Side-chain swaps in a minibinder against a Thermomonospora Lrp/AsnC regulator

The target is a leucine-responsive transcriptional regulator of the Lrp/AsnC family from Thermomonospora, possibly a single domain of it. Its site comprises a helix face, neighbouring strands and nearby loops.

Target sequence: MRAQIAVVDPAAAGRPLTMIVTVEIDRRGPQDPAALDRWLAAEPAVQQAWQVAGDADYTLVATARDAAGYRAFLRRLVAENPAVVRCRSGMVLETVKRGLAVPVEDD

Starting 89-residue binder: SSREALEEIREAVEERRERREEILDREPIKIDPVQYKGEGGELAGLEFEWDASAELEEVDEEYEERLEELMEQFGVSREEVEEVEKELQ

Folding the sequences together gives this model.
């Protein structure tokens, strides 16, 4: 075990809105393919981000104070990352499970 | 000439960029309320959508058509065009 971390309730941190975001990019252009990765890794509103298989290219977990704050984040994402051509987002209605634990197996 | 070809290609690349920037700035974020029945009653939330893909595709198609005309007119290869695109991106 490398570290122990506290899992903070986003609402208690003043960010009660959690959004699941899908991002589609244009892979045919000359854009640096790593630029969006770096942007996402550095962006505080993005809690988790993955490149994924399927219809979308990325899936994100983002947090915000409210709908206006999330809209502002989405505007920054698309304005600063010209490879992005579509984003769709859904608000988390209920948290069923949220954590980082991974089951430890012997084999 | 090679200089004339490069200037025409640069203009096309810059025009495409400007048109794409206008679309990216103008495209609205759509916000839709959603409602579901849950175990403890009604669940309400929001969906957000930003979708510039169709308009961006149209700009890129017109750009490619213009590039093909310029490449034929000046005898310029695709590789030479790609070098200009890299310089301006």
């Amino acid at each position: 075990m490398r570290a122990q971390i506290a899992v903070v309730d986003p609402a208690a941190a003043g960010r009660p809105l959690t959004m699941i975001v899908t991002v589609e990019i244009d892979r045919r252009g000359p854009q640096d393919p790593a630029a969006l990765d770096r942007w996402l890794a550095a962006e505080p509103a993005v809690q988790q981000a993955w490149q994924v298989a399927g219809d979308a290219d990325y899936t994100l977990v983002a947090t915000a104070r409210d709908a206006a704050g999330y809209r502002a984040f989405l505007r920054r994402l698309v304005a600063e990352n010209p490879a992005v051509v579509r984003c769709r987002s859904g608000m988390v209605l209920e948290t069923v499970k949220r954590g980082l634990a991974v089951p430890v197996e012997d084999d | 000439s090679s200089r004339e070809a490069l200037e025409e290609i640069r203009e096309a690349v810059e025009e495409r960029r400007e048109r794409r920037e206008e679309i990216l700035d103008r495209e609205p974020i759509k916000i839709d309320p959603v409602q579901y029945k849950g175990e403890g009653g009604e669940l309400a939330g929001l969906e957000f959508e930003w979708d510039a893909s169709a308009e961006l595709e149209e700009v890129d198609e017109e750009y490619e058509e213009r590039l093909e005309e310029l490449m034929e007119q000046f005898g310029v290869s695709r590789e030479e065009v790609e070098e200009v695109e890299k310089e301006l991106q």

All structures and binding outcomes here are computed, and none is measured. The binder's second strand pairs with the target strand spanning Val85 to Met91, while its first helix and the following loop lie near target Arg75. Each trial modifies the template, the best design so far, which is initially the starting binder.

Trial 1. L24W/W50L/S53G is predicted to bind worse. Binder Trp50 rests against target Val78, Val84, Val85 and Arg86, of which leucine reaches only Val78. Gly53 keeps its backbone hydrogen bond to target Val85 but loses the packing. Trp24 gains contact with target Val78 and Val85, apparently too little to compensate.

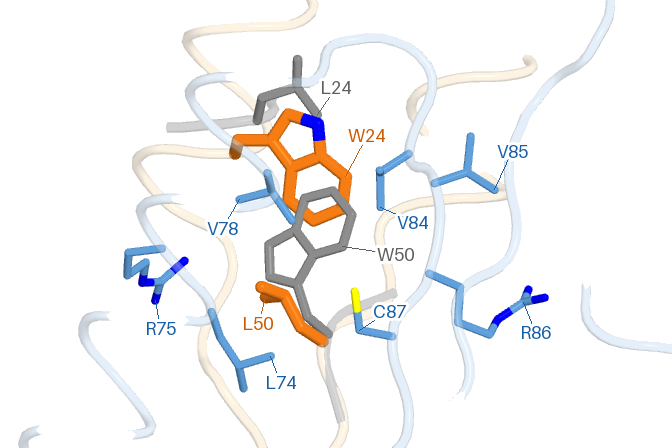
W50L and L24W near target Val78, Val84 and Val85, with old side chains gray, new ones orange and target residues blue. Only one of the repeated predictions is pictured each time, with dashes for its possible hydrogen bonds; the text follows the consensus of the predictions, so the two can differ.

Trial 2. R20M/Y36A greatly decreases predicted affinity, and the binder cannot be placed reliably. Methionine lacks the polar group through which Arg20 hydrogen-bonds to the backbone of target Pro82, and alanine removes the ring lying on target Leu93. Either loss may matter.

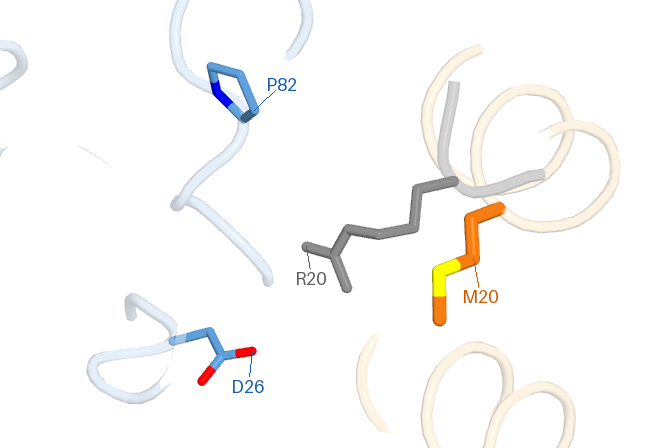
R20M beside target Asp26 and Pro82.

Trial 3. With L24K/L43P/W50L, predicted binding is far weaker, and no dependable complex emerges. Leu24 originally bonds to target Arg75 through its backbone. Proline may distort the loop where Leu43 meets target Leu93 and Glu94, while shrinking Trp50 again sacrifices nonpolar surface, but the effects cannot be separated.

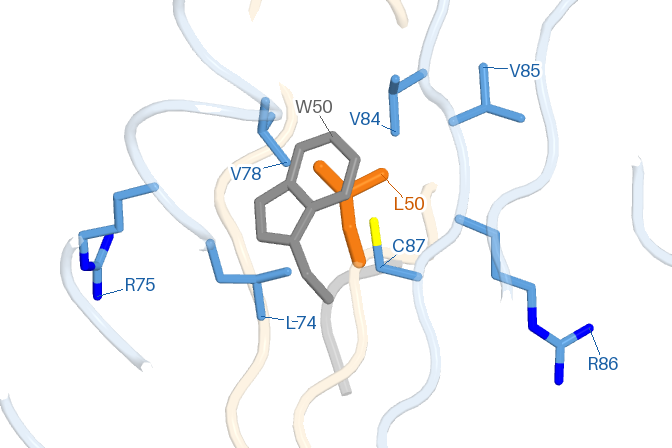
W50L among target Val78, Val84, Val85 and Arg86.

Trial 4. I9L/E47I is predicted to bind better and becomes the template. Binder position 9 has no persistent target contact with either residue. Glu47 grazes target Ser89, and Ile47 only brushes Arg88 and Ser89, while binder Phe48 loses its packing against Ser89. These contacts do not explain the gain, although leucine's preference for helices and isoleucine's for strands could steady the fold.

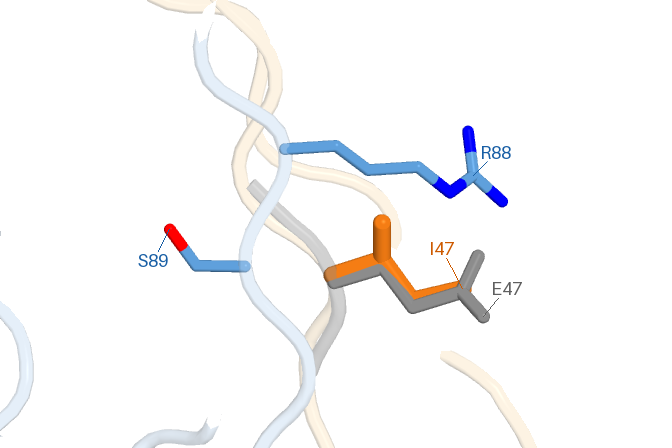
E47I beside target Arg88 and Ser89.

Trial 5. G45A/E49D/W50Y is predicted to weaken binding sharply, leaving the binder's placement uncertain. The shorter Asp49 may struggle to keep Glu49's salt bridge to target Arg88, and tyrosine brings a smaller ring and a hydroxyl to the target's valine patch. Ala45 adds a methyl where glycine skims target Met91 and Leu93.

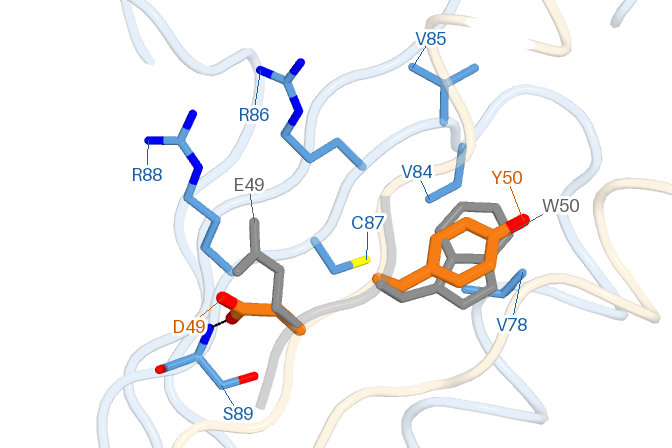
W50Y and E49D near target Val78, Val85 and Arg88.

Trial 6. I29F/I47L/E64I is far inferior by the score and yields no trustworthy arrangement. Binder Ile29 nestles against Arg71, Leu74 and Arg75 on the target helix, where a rigid ring may fit poorly. Binder Ile47 and Glu64 hardly reach the target, so their swaps might act through the fold.

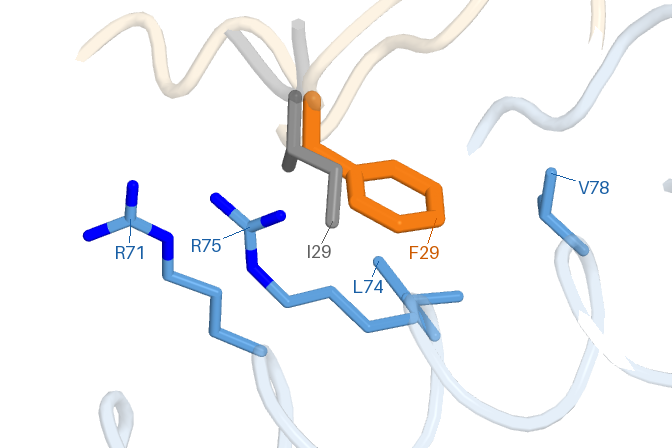
I29F against target Arg71, Leu74 and Arg75.

Trial 7. Y36F/F48E/Q89F is predicted to bind much worse, with the complex unresolved. Binder Phe48 sits among target Met19, Ala67, Tyr70 and Arg71, and burying a carboxylate in this largely nonpolar pocket is probably costly. The accompanying swaps alter residues that touch target Leu93 and Pro30 and may contribute.

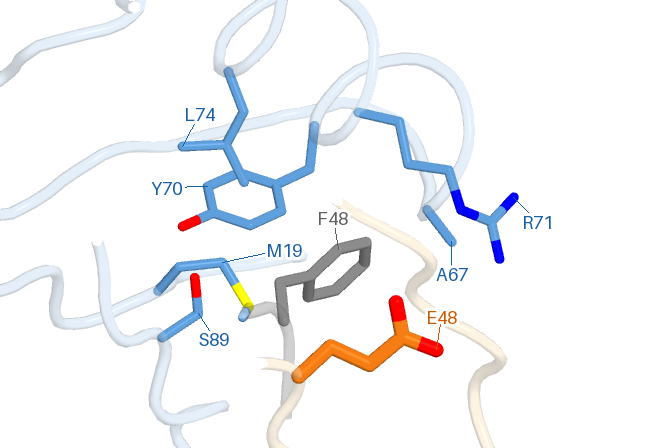
F48E among target Met19, Ala67, Tyr70 and Arg71.

Trial 8. For I29Q/L43K, predicted affinity decreases steeply. Gln29 retains contact with target Arg75 but loses Arg71 and Leu74, and binder Glu27 loses its backbone hydrogen bond to Arg75. Lys43 preserves its packing and adds a salt bridge to target Glu94. That charge pair seemingly cannot offset a looser hold on the target helix.

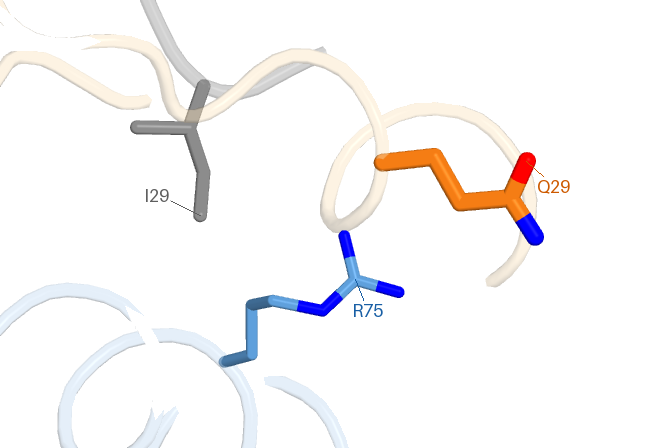
I29Q near target Arg75, with the old binder overlaid on the new pose.

Trial 9. A44E/E49D/D51L makes predicted binding far weaker, and the new contacts cannot be assigned. Leu51 cannot form Asp51's salt bridge to target Arg86, while Asp49 shortens the reach toward Arg88, so both acid-arginine pairs are plausibly compromised. Glu44 adds charge where alanine lightly touches target Met91 and Leu93.

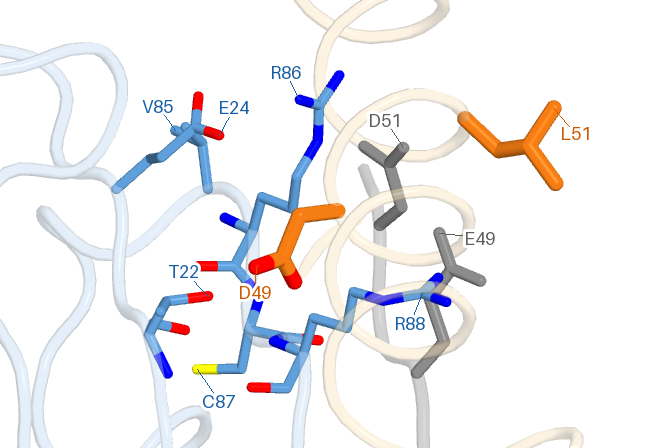
D51L and E49D near target Arg86 and Arg88, with the variant overlaid on the template's pose.

Trial 10. P28Y/F48Y is predicted to bind far worse and gives no credible placement. Tyr48 adds only a hydroxyl, but the pocket around target Met19 and Tyr70 may lack room or a partner for it. Replacing Pro28, which scarcely meets target Arg75, could also loosen the binder loop.

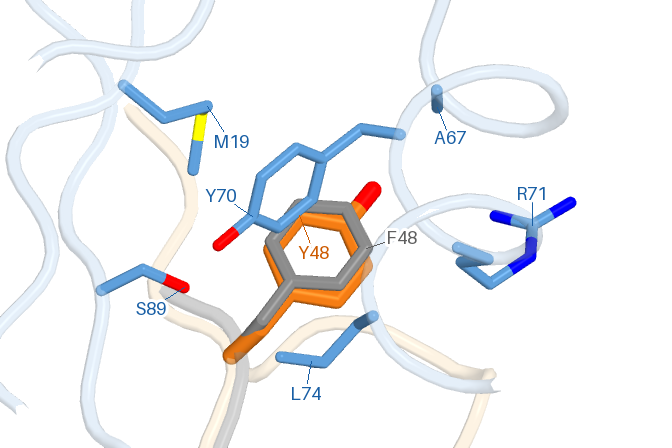
F48Y among target Met19, Ala67 and Tyr70.

Trial 11. E27D/W50F is predicted to weaken binding greatly. Asp27 trades a backbone hydrogen bond to target Arg75 for packing on it and salt bridges with Arg71 and Arg75. Phe50 stays paired with target Cys87 but no longer reaches Val84, and binder Leu43 and Ser53 lose packing on target Glu94 and Val85, respectively. Added salt bridges again appear a poor substitute for close fit.

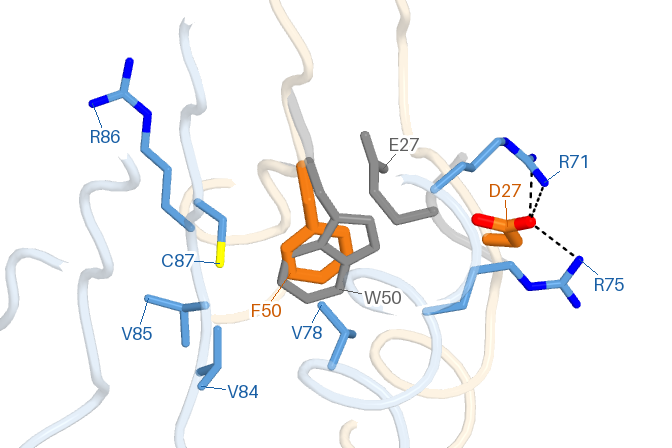
W50F and E27D near target Arg71, Arg75, Val78 and Val84.

Trial 12. I29A/F48I/S53A is far inferior by the score, with no well-defined binding mode. All three side chains shrink, which probably leaves gaps at target Leu74 and in the Met19 pocket, and may alter the fit against Val85.

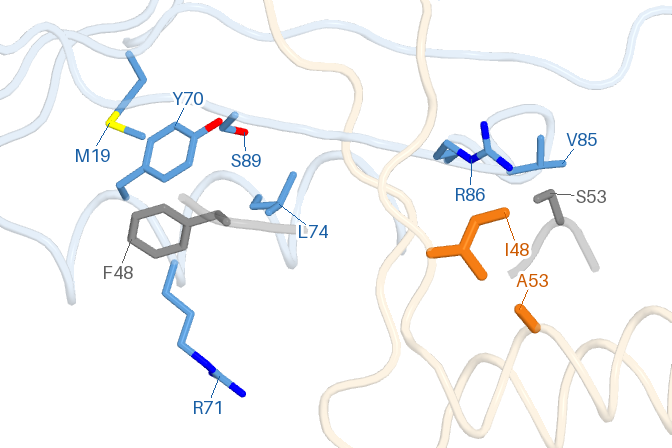
F48I and S53A near target Met19, Tyr70 and Val85, with the variant overlaid on the template's pose.

Trial 13. With L46V/F48Y/E49D, predicted affinity decreases greatly and the geometry becomes uncertain. All three swaps lie in the binder's pairing strand, where Leu46 bonds to the backbone of target Met91. The pocket hydroxyl and the shortened acid facing target Arg88 both recur from earlier losses, though neither is tested alone.

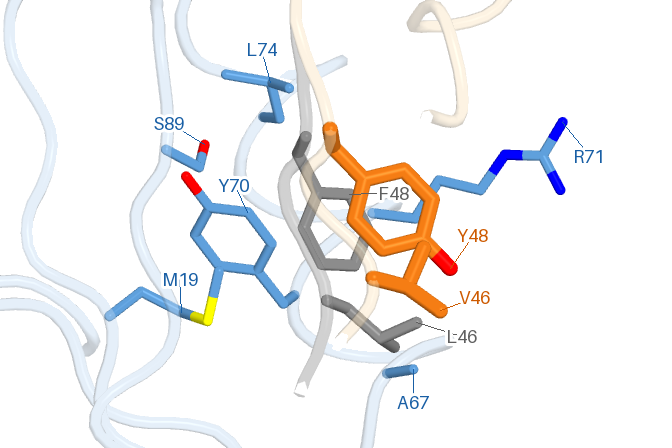
F48Y and L46V near target Met19, Ala67 and Tyr70.

Trial 14. I29Y/F48M/A52W is predicted to bind much worse, without a reliable model of the complex. Flexible methionine may fill the target's Met19 pocket less well than a flat ring. Tyr29 could crowd the target helix, and Trp52 could disturb the backbone bond to target Val85.

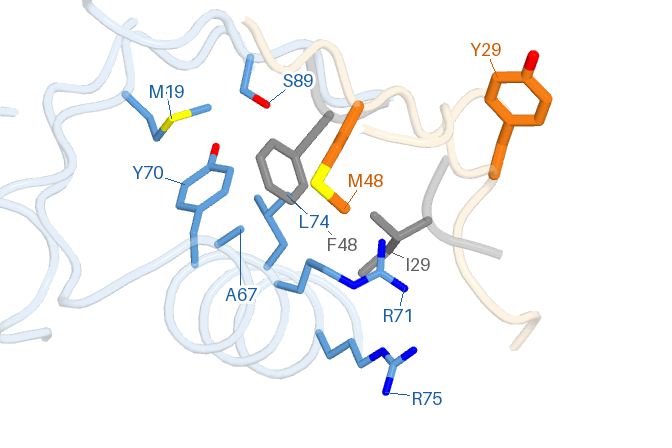
F48M and I29Y near target Met19, Tyr70, Leu74 and Arg75.

Trial 15. L46H/Q89A gives far weaker predicted binding and no settled orientation. Histidine could in principle keep Leu46's backbone bond to target Met91, and Ala89 trims a terminal contact with target Pro30. These contacts do not readily explain so large a loss.

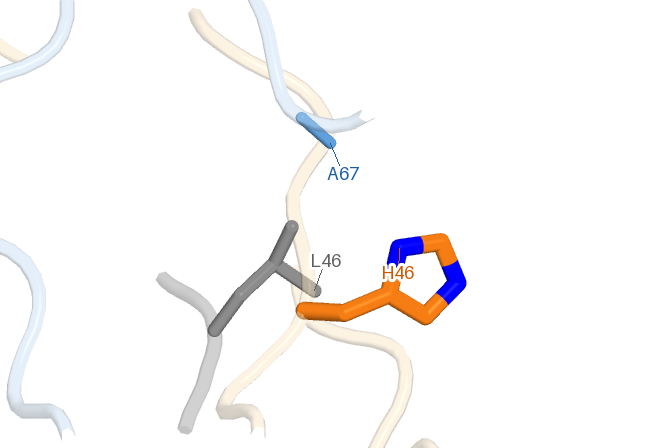
L46H near target Ala67.

Trial 16. L24K/Y36K/K86R is predicted to strengthen binding and becomes the template. Leu24 only grazes target Pro82 and Val84 in the preceding template. Lys24 lies against target Val78, bonds through its backbone to Arg75, and donates hydrogen bonds to the backbones of Val78, Asn81, Pro82 and Val84. Its amine suits the carbonyls exposed where the target helix ends, a likely source of the gain, though the swap is not isolated. Binder Lys36 gives up contact with target Leu93, and binder position 86 still has no steady contact. Elsewhere, binder Glu85 gains packing on target Pro30, while Ile29 and Leu43 lose theirs on target Arg71 and Glu94.

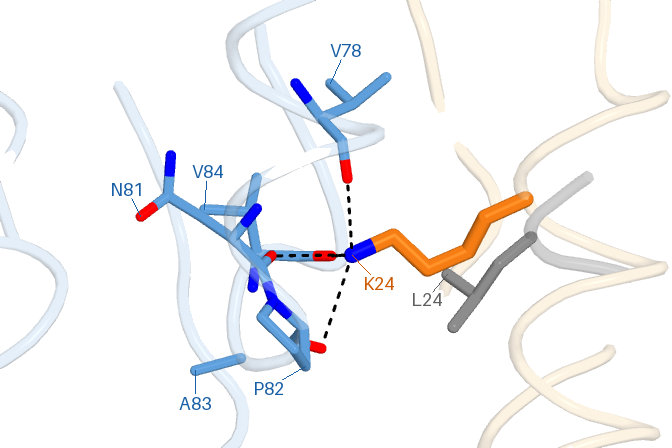
L24K beside target Val78, Asn81, Pro82 and Val84.

The best design carries I9L/L24K/Y36K/E47I/K86R. It is predicted to bind far better than the starting binder, and its interface is modelled with confidence.

Final sequence: SSREALEELREAVEERRERREEIKDREPIKIDPVQKKGEGGELAGLIFEWDASAELEEVDEEYEERLEELMEQFGVSREEVEEVERELQ

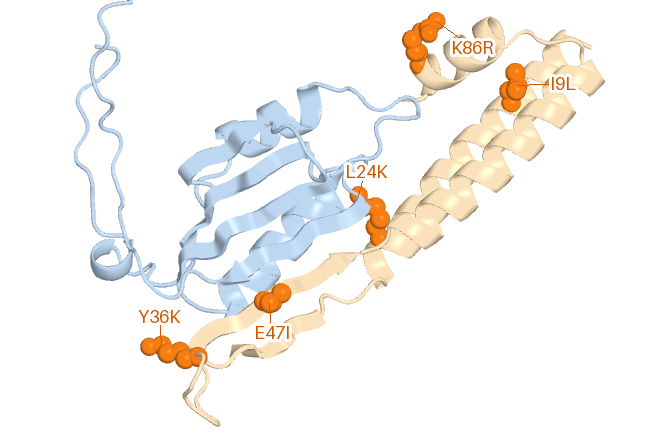
The final complex, with the target pale blue, the binder pale orange and side chains that differ from the start as orange spheres.

The predictions favor a binder whose residues 46 to 53 pair with the backbone of target Met91, Ser89, Cys87 and Val85. Along this stretch they favor Phe48 in the target's Met19 and Tyr70 pocket, Trp50 across its valine patch, and the acids Glu49 and Asp51 opposite its Arg88 and Arg86. On the target helix, they favor aliphatic Ile29 against Leu74 and Arg75, with Lys24 reaching the carbonyls at the helix end. Binder Arg20 and Leu46 are worth retaining, whereas the Tyr36 ring appears dispensable.

Because swaps are always tested in groups, these preferences remain inferences. The predictions disfavor designs that shrink Trp50, change the shape or polarity of Phe48 or Ile29, shorten Glu49, remove the charge of Asp51, or gain salt bridges at the expense of nonpolar packing.